Engineer: The target is an EF-hand domain-containing protein from Polaribacter: MGAKESILRKIRILITNQFDTPEEAFSFFDSDKDGRLKVSEIKRLLKDAEVNGFLRGIVASELLKGYDNSGDDTINWEEFKIAISELERDL

The starting nanobody, numbered sequentially like the target, is: QLQLVESGGGLVQAGGSMRLSCAASGSIVVYIIGWHRQAPGKQRELVAAILEERTNYDDSVKGRFTISRDNTKNTVYLQMNSLKVEDTAVYYCARISVLGPEKNYWGQGTQVTVSS

Here is the predicted structure of the unmutated complex.
């Protein structure tokens, strides 16, 4: 299992343990309600998913590289939904 | 299964330099690779990690240690400069799992001894 899949698995565990839907999780972490998760919000999500603090910056950067299709250094709802769907399909 | 073999350790005087190598039996492109160290009587600590071109370092080694990779050789390096006696430890290469340390794959370790 690669690093990207391991990260998405931890995020899925967080979502299923603390929220009723992925939409609730996204809305919770989108602190300024602009429909985008910026680097700081992604790091907070990763902290709550229990990703080790030493690794969070590396992980956040890799998620942005993989899923920031718009190039604005954020992950919007559609990109987040695609990431979660890819993990479920690979199970 | 991925196998990791460390080399390059030995004895060096304080202020000196040493380069450790971590040779992998297969591709390491998709993995987080890290160097941990364990001094006698201490817990094993992560000092450097790399994923693609992105790196992070423990504050105790920033500016002195550099982690790098050569994907054509499936090898990760740790360049250690300005070595101090407190850097003395067994250094382990690992494929790091974000699922928890019990899922890490570890090399056998290489001893680094820094003499005053």
């Amino acid at each position: 299992m690669g690093a990207k899949e391991s990260i998405l698995r931890k995020i899925r565990i967080l979502i299923t343990n603390q929220f009723d839907t992925p939409e609730e999780a996204f809305s919770f972490f989108d602190s300024d309600k602009d429909g985008r998760l910026k680097v700081s919000e992604i790091k907070r999500l990763l902290k709550d998913a229990e990703v080790n603090g030493f690794l969070r910056g590396i992980v956040a950067s890799e998620l942005l590289k993989g899923y920031d299709n718009s190039g604005d250094d954020t992950i919007n709802w559609e990109e987040f939904k695609i990431a979660i769907s890819e993990l479920e399909r690979d199970l | 299964q991925l196998q990791l073999v460390e080399s390059g350790g030995g004895l060096v005087q304080a202020g000196g330099s040493m380069r450790l190598s971590c040779a992998a039996s297969g591709s390491i492109v998709v993995y987080i690779i890290g160097w941990h160290r364990q001094a006698p009587g201490k817990q094993r600590e992560l000092v450097a990690a790399i994923l693609e071109e992105r790196t992070n370092y423990d504050d105790s080694v920033k500016g002195r240690f550099t982690i790098s990779r050569d994907n054509t050789k499936n090898t990760v390096y740790l360049q250690m400069n300005s070595l101090k006696v407190e850097d003395t430890a067994v250094y382990y290469c690992a494929r790091i799992s974000v699922l928890g340390p019990e899922k890490n794959y570890w090399g056998q370790g290489t001893q680094v001894t820094v003499s005053s």

Analyst: All structures and outcomes here are computed predictions, untested by experiment.

Engineer: What does N56F do in the binder's CDR2?

Analyst: It gives a predicted loss. An aromatic ring replaces a small amide, but neither design has a reliable pose, so contacts cannot explain why.

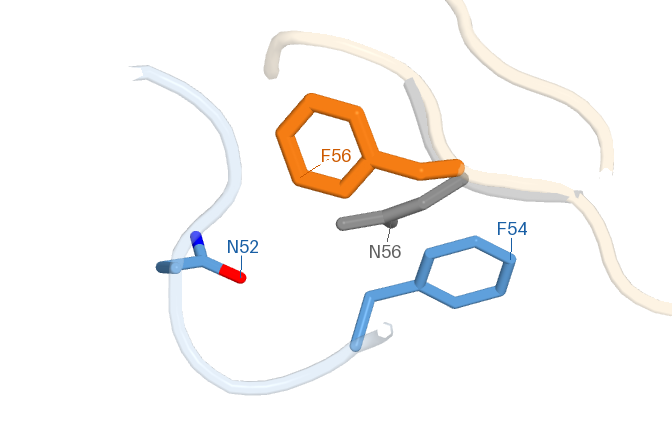
N56F near target Asn52 and Phe54, with the old binder overlaid on the new pose, the old side chain gray, the new orange and target residues blue. Dashes in these pictures mark polar contacts in a single prediction; a bond that most other predictions lack is treated as absent in the text.

Engineer: And N56F+L99E, which also changes CDR3?

Analyst: Again a predicted loss against the start. Even with an acid replacing binder Leu99, the placement remains uncertain.

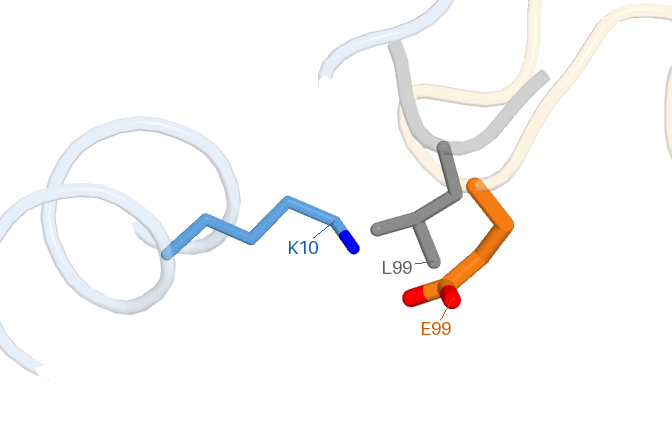
L99E near target Lys10, with the old binder overlaid on the new pose.

Engineer: How about L51R+R54T in CDR2?

Analyst: The pair brings a predicted loss. It relocates a positive charge and removes a leucine, with no dependable pose to interpret.

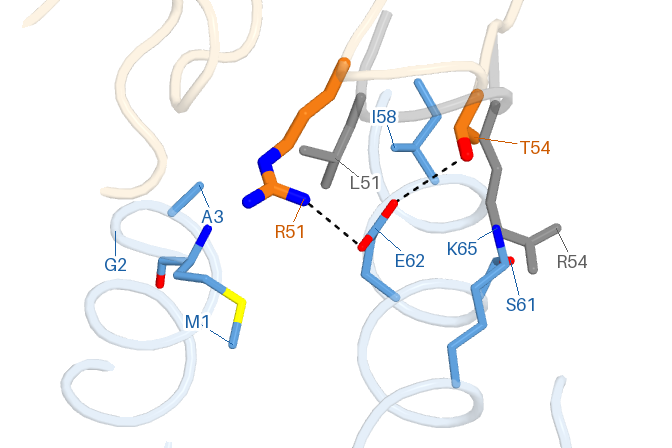
L51R+R54T with target Ala3, Ile58, Glu62 and Lys65.

Engineer: What about V98Y+L99Q in CDR3?

Analyst: A loss is predicted. Two aliphatic side chains become a bulky phenol and a neutral amide, and the binding geometry stays unresolved.

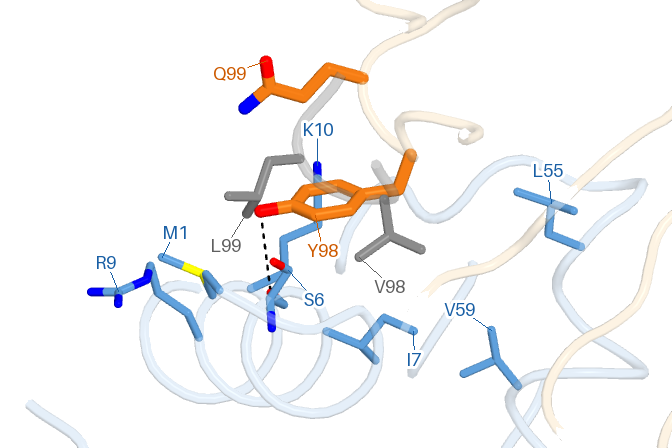
V98Y+L99Q with target Ser6, Ile7, Arg9 and Lys10.

Engineer: How does N56Y+L99N fare?

Analyst: It is a predicted loss, leaving the start as the baseline. This combination of ring and amide also lacks a trustworthy pose.

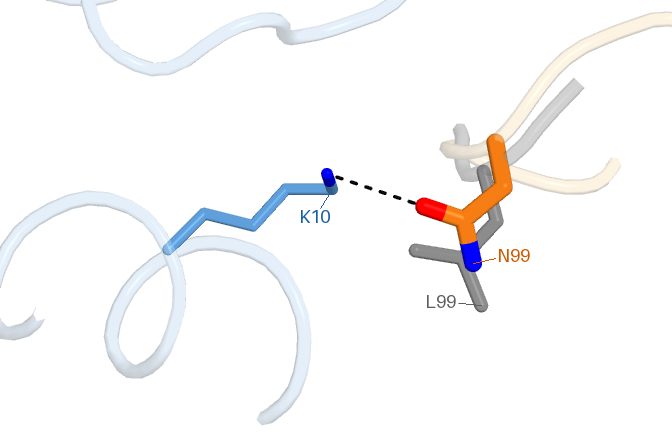
L99N near target Lys10, with the old binder overlaid on the new pose.

Engineer: What about L99D?

Analyst: A large predicted gain makes it the baseline. The binder now adopts a defined pose, its Asp99 forming salt bridges with target Arg9 and Lys10. An acid probably suits these neighbouring positive charges on the helix. Glutamate came only alongside N56F, itself unfavorable, so a preference for the shorter acid is unproven.

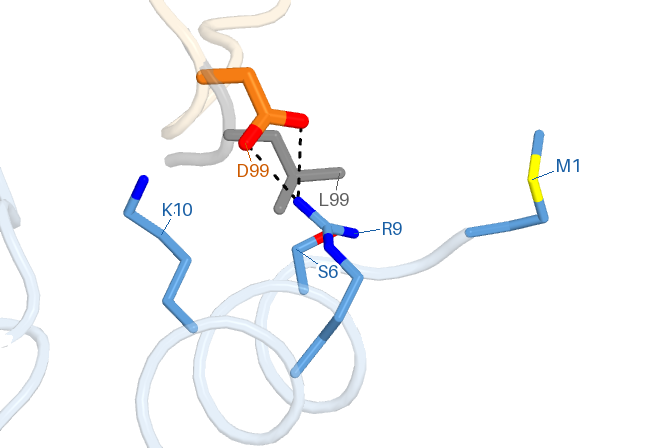
L99D with target Ser6, Arg9 and Lys10.

Engineer: With Asp99 in place, what does I50F+L51K do?

Analyst: It causes a large predicted loss, and the pose becomes uncertain. In the baseline, binder Ile50 only grazes target Ile58, while binder Leu51 rests against target Ala3 and Glu62. Added bulk or charge may disrupt that fit, but neither replacement is isolated.

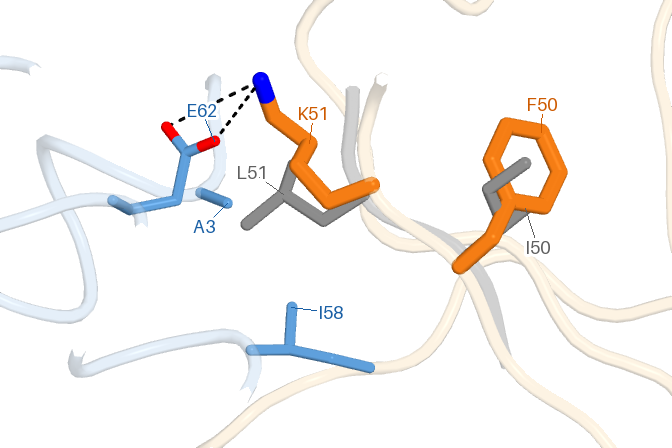
I50F+L51K with target Ala3, Ile58 and Glu62.

Engineer: And R54K?

Analyst: The prediction is essentially unchanged, so the baseline stays. Like arginine, binder Lys54 lies against target Ile58, Ser61 and Glu62, but it lacks the salt bridge to Glu62. That suggests the bridge contributes little.

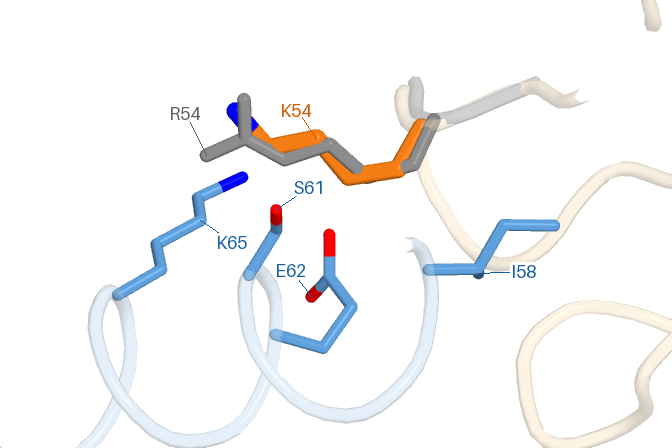
R54K with target Ile58, Ser61, Glu62 and Lys65.

Engineer: What happens with N56S?

Analyst: A predicted loss follows. Serine keeps both the hydrogen bond that binder Asn56 makes to the backbone of target Phe54 and the packing against that residue, so the contacts leave this unexplained.

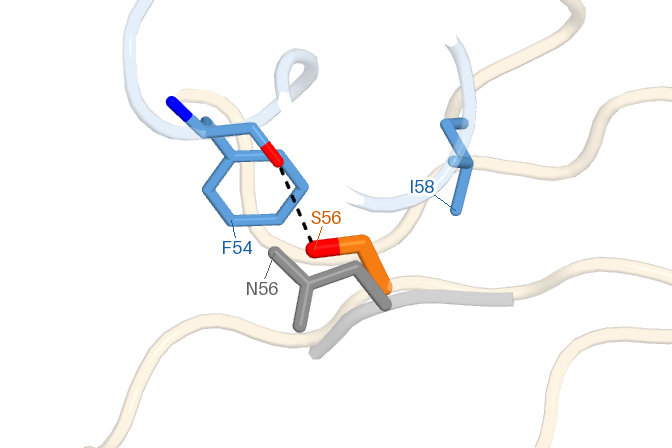
N56S with target Phe54 and Ile58.

Engineer: How does R54K+V98L compare?

Analyst: It yields a predicted gain, and both replacements enter the baseline. Binder Leu98 keeps valine's contacts with target Ser6, Ile7 and Lys10, and its backbone adds a hydrogen bond to Lys10. In CDR2, position 54 loses touch with target Glu62, while binder Glu52 gains a salt bridge to target Lys65. Since R54K alone is neutral, the credit probably belongs to leucine, which may fit the helix surface better.

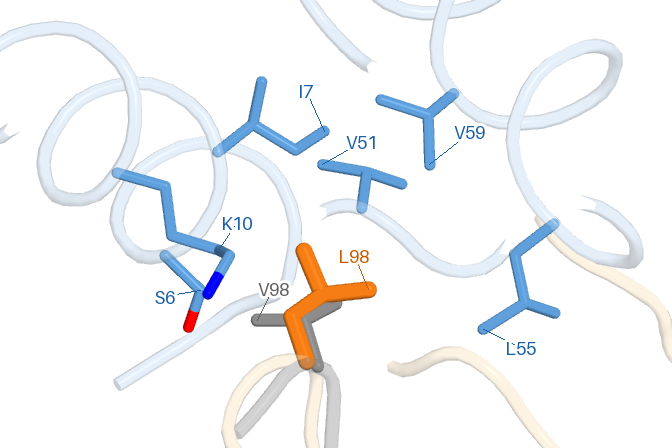
V98L with target Ser6, Ile7, Lys10 and Leu55.

Engineer: What about V30M+T55Y, spanning CDR1 and CDR2?

Analyst: This round shows a predicted loss. Binder Met30 preserves the backbone hydrogen bond with target Ala3 but gives up valine's packing against Gly2. Binder position 55 hardly reaches target Ile58 either way. Binder Asp99 also loses its bridge to target Lys10, so the disturbance may spread.

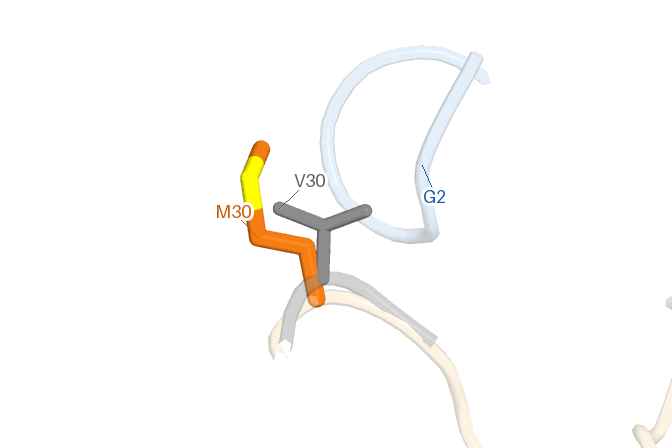
V30M with target Gly2.

Engineer: And Y31W+N56M?

Analyst: The predicted loss is large. Binder Trp31 adds target Met1 to tyrosine's contact with Gly2. Binder Met56 still meets target Phe54 and Ile58 but cannot supply asparagine's hydrogen bond, and binder Arg95 loses its own to the backbone of target Met1. Those missing bonds may matter, though either replacement could be responsible.

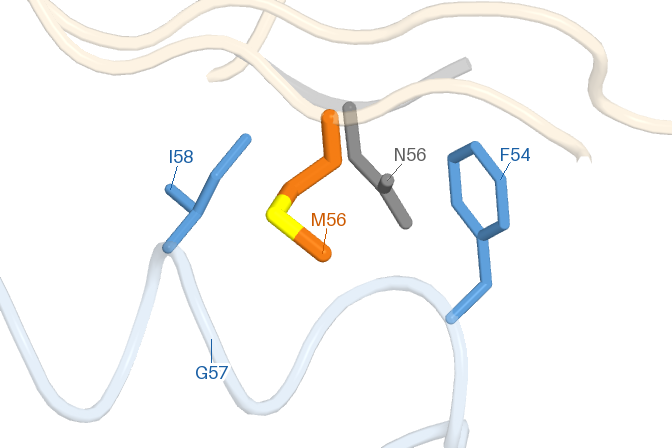
N56M with target Phe54, Gly57 and Ile58.

Engineer: What does L98E do?

Analyst: It produces a predicted loss. Binder Glu98 retains leucine's contacts and adds target Ala3, but binder Asp99 loses its bridge to target Lys10. A second acid may disturb that pairing, and probably sits poorly against nonpolar target Ile7.

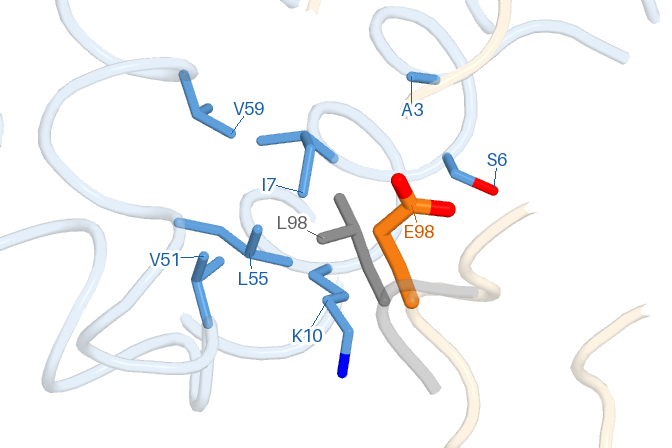
L98E with target Ala3, Ser6, Ile7 and Lys10.

Engineer: How about Y57K+L98Q?

Analyst: That is also a predicted loss. Binder position 57 only brushes target Phe54, before and after. Binder Gln98 keeps its backbone hydrogen bond to target Lys10 but packs only against Ser6 and Ile7. This fits a preference for leucine, although Y57K may contribute.

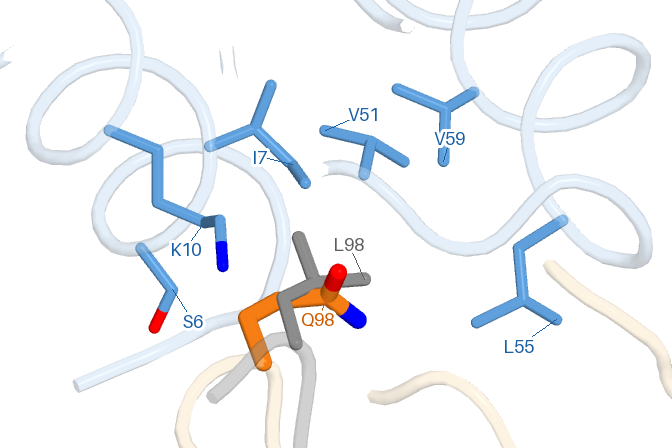
L98Q with target Ser6, Ile7 and Lys10.

Engineer: What comes of K54F+K103L?

Analyst: A predicted gain, and both carry forward. Binder Phe54 keeps lysine's contacts with target Ile58 and Ser61 and extends to Glu62 and Lys65. The ring plausibly covers the isoleucine and the carbon stems of the charged side chains. Binder position 103 has no persistent target contact in either form, so the ring is the likelier cause, though it is not isolated.

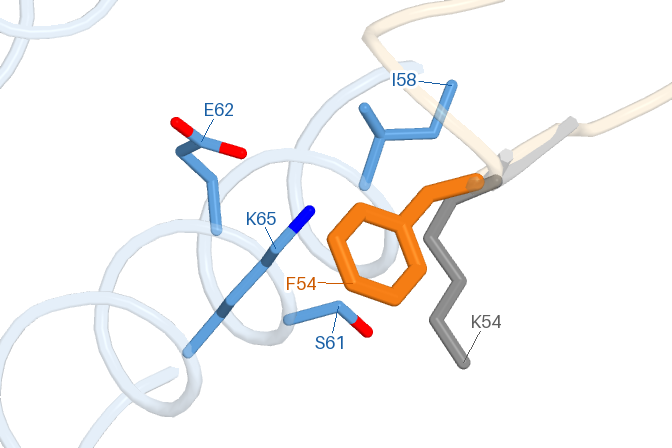
K54F with target Ile58, Ser61, Glu62 and Lys65.

Engineer: And E52N+F54N?

Analyst: Together they give a predicted loss. Binder Asn52 replaces a close approach of like charges with a hydrogen bond to target Glu62, but forfeits the salt bridge to Lys65. Binder Asn54 reaches only target Ile58 and Ser61. The new bond apparently cannot offset the lost bridge and coverage.

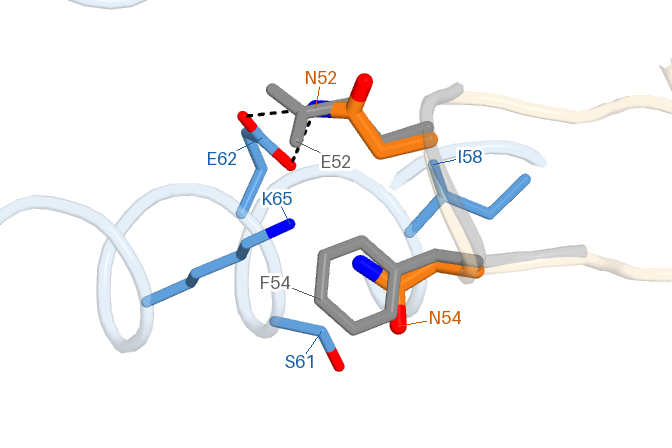
E52N+F54N with target Ile58, Ser61, Glu62 and Lys65.

Engineer: How does E53D+N56G fare?

Analyst: A large loss is predicted. The shorter binder Asp53 drops glutamate's salt bridge to target Lys65. Binder Gly56, lacking a side chain, loses the hydrogen bond to target Phe54 and most packing against Phe54 and Ile58. Both shortenings plausibly hurt.

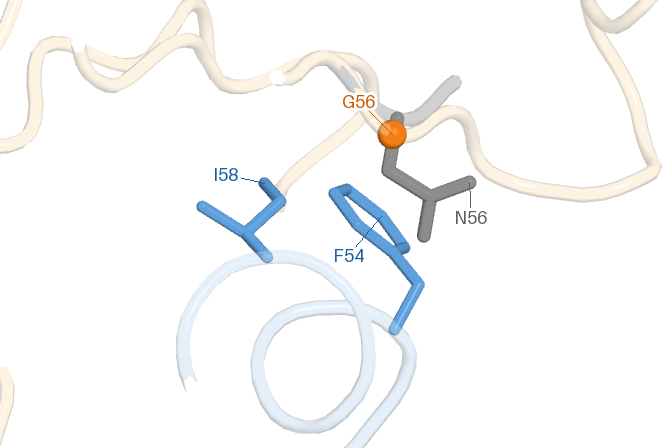
N56G with target Phe54 and Ile58.

Engineer: What about N56D+I96E?

Analyst: This brings a large predicted loss. Binder Asp56 still touches target Ile58 but loses both packing and hydrogen bonding with target Phe54, probably because a carboxylate cannot donate to a backbone carbonyl. Binder Glu96 scarcely meets target Leu55, a hydrophobic partner for the original isoleucine. Their separate costs are unknown.

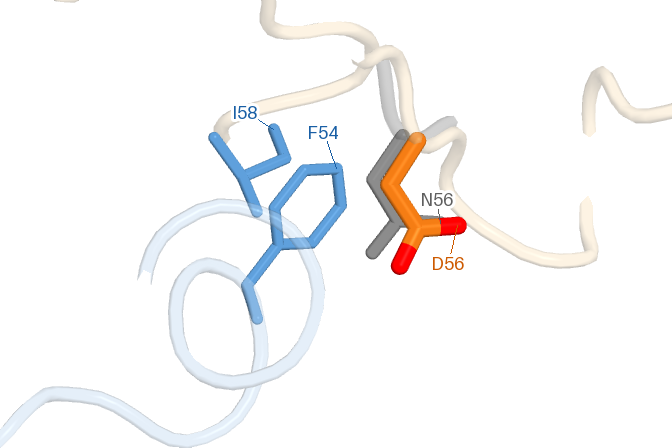
N56D with target Phe54 and Ile58.

Engineer: And L51Y?

Analyst: The result is a predicted loss. Binder Tyr51 touches target Ala3, Ile58 and Glu62 just as leucine does, so the contacts offer no explanation.

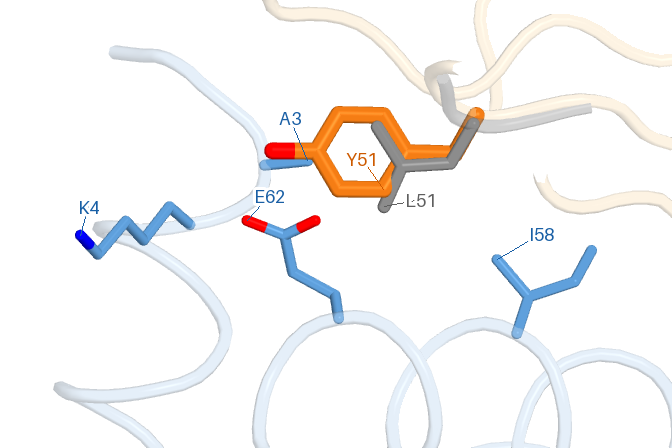
L51Y with target Ala3, Lys4, Ile58 and Glu62.

Engineer: Which variant ranks highest overall?

Analyst: The one carrying R54F+V98L+L99D+K103L, a large predicted gain over the start with a confidently modelled interface: QLQLVESGGGLVQAGGSMRLSCAASGSIVVYIIGWHRQAPGKQRELVAAILEEFTNYDDSVKGRFTISRDNTKNTVYLQMNSLKVEDTAVYYCARISLDGPELNYWGQGTQVTVSS

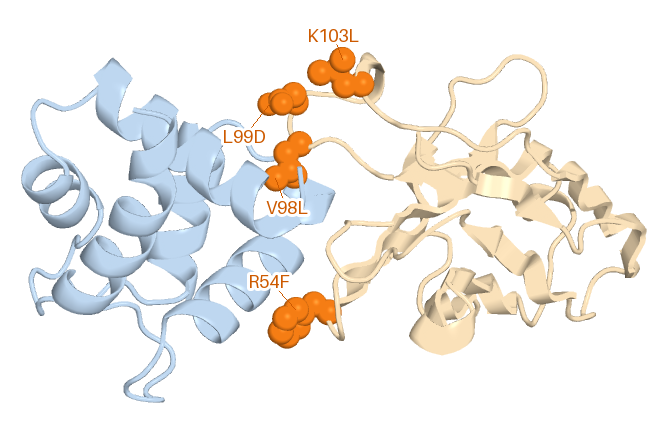
The whole final complex, with the target pale blue, the binder pale orange and side chains differing from the start as orange spheres.

Engineer: What does this target want from a binder?

Analyst: In CDR3, the predictions favor Asp99 facing target Arg9 and Lys10, with aliphatic side chains nearby: binder Leu98 against target Ile7, and binder Ile96 against target Leu55. In CDR2, they favor leucine at 51, probably an aromatic ring at 54 along the target helix from Ile58 to Lys65, and glutamates at 52 and 53 pairing with that lysine. Asparagine suits binder position 56, where it both packs against target Phe54 and hydrogen bonds to its backbone. CDR1 adds a backbone hydrogen bond from Val30 to target Ala3.

The predictions argue against tyrosine at binder position 51, an acid at 98 and every tested replacement of Asn56. With less certainty, because those edits come in pairs, they also disfavor charge at 51 or 96 and shorter side chains at 52 through 54.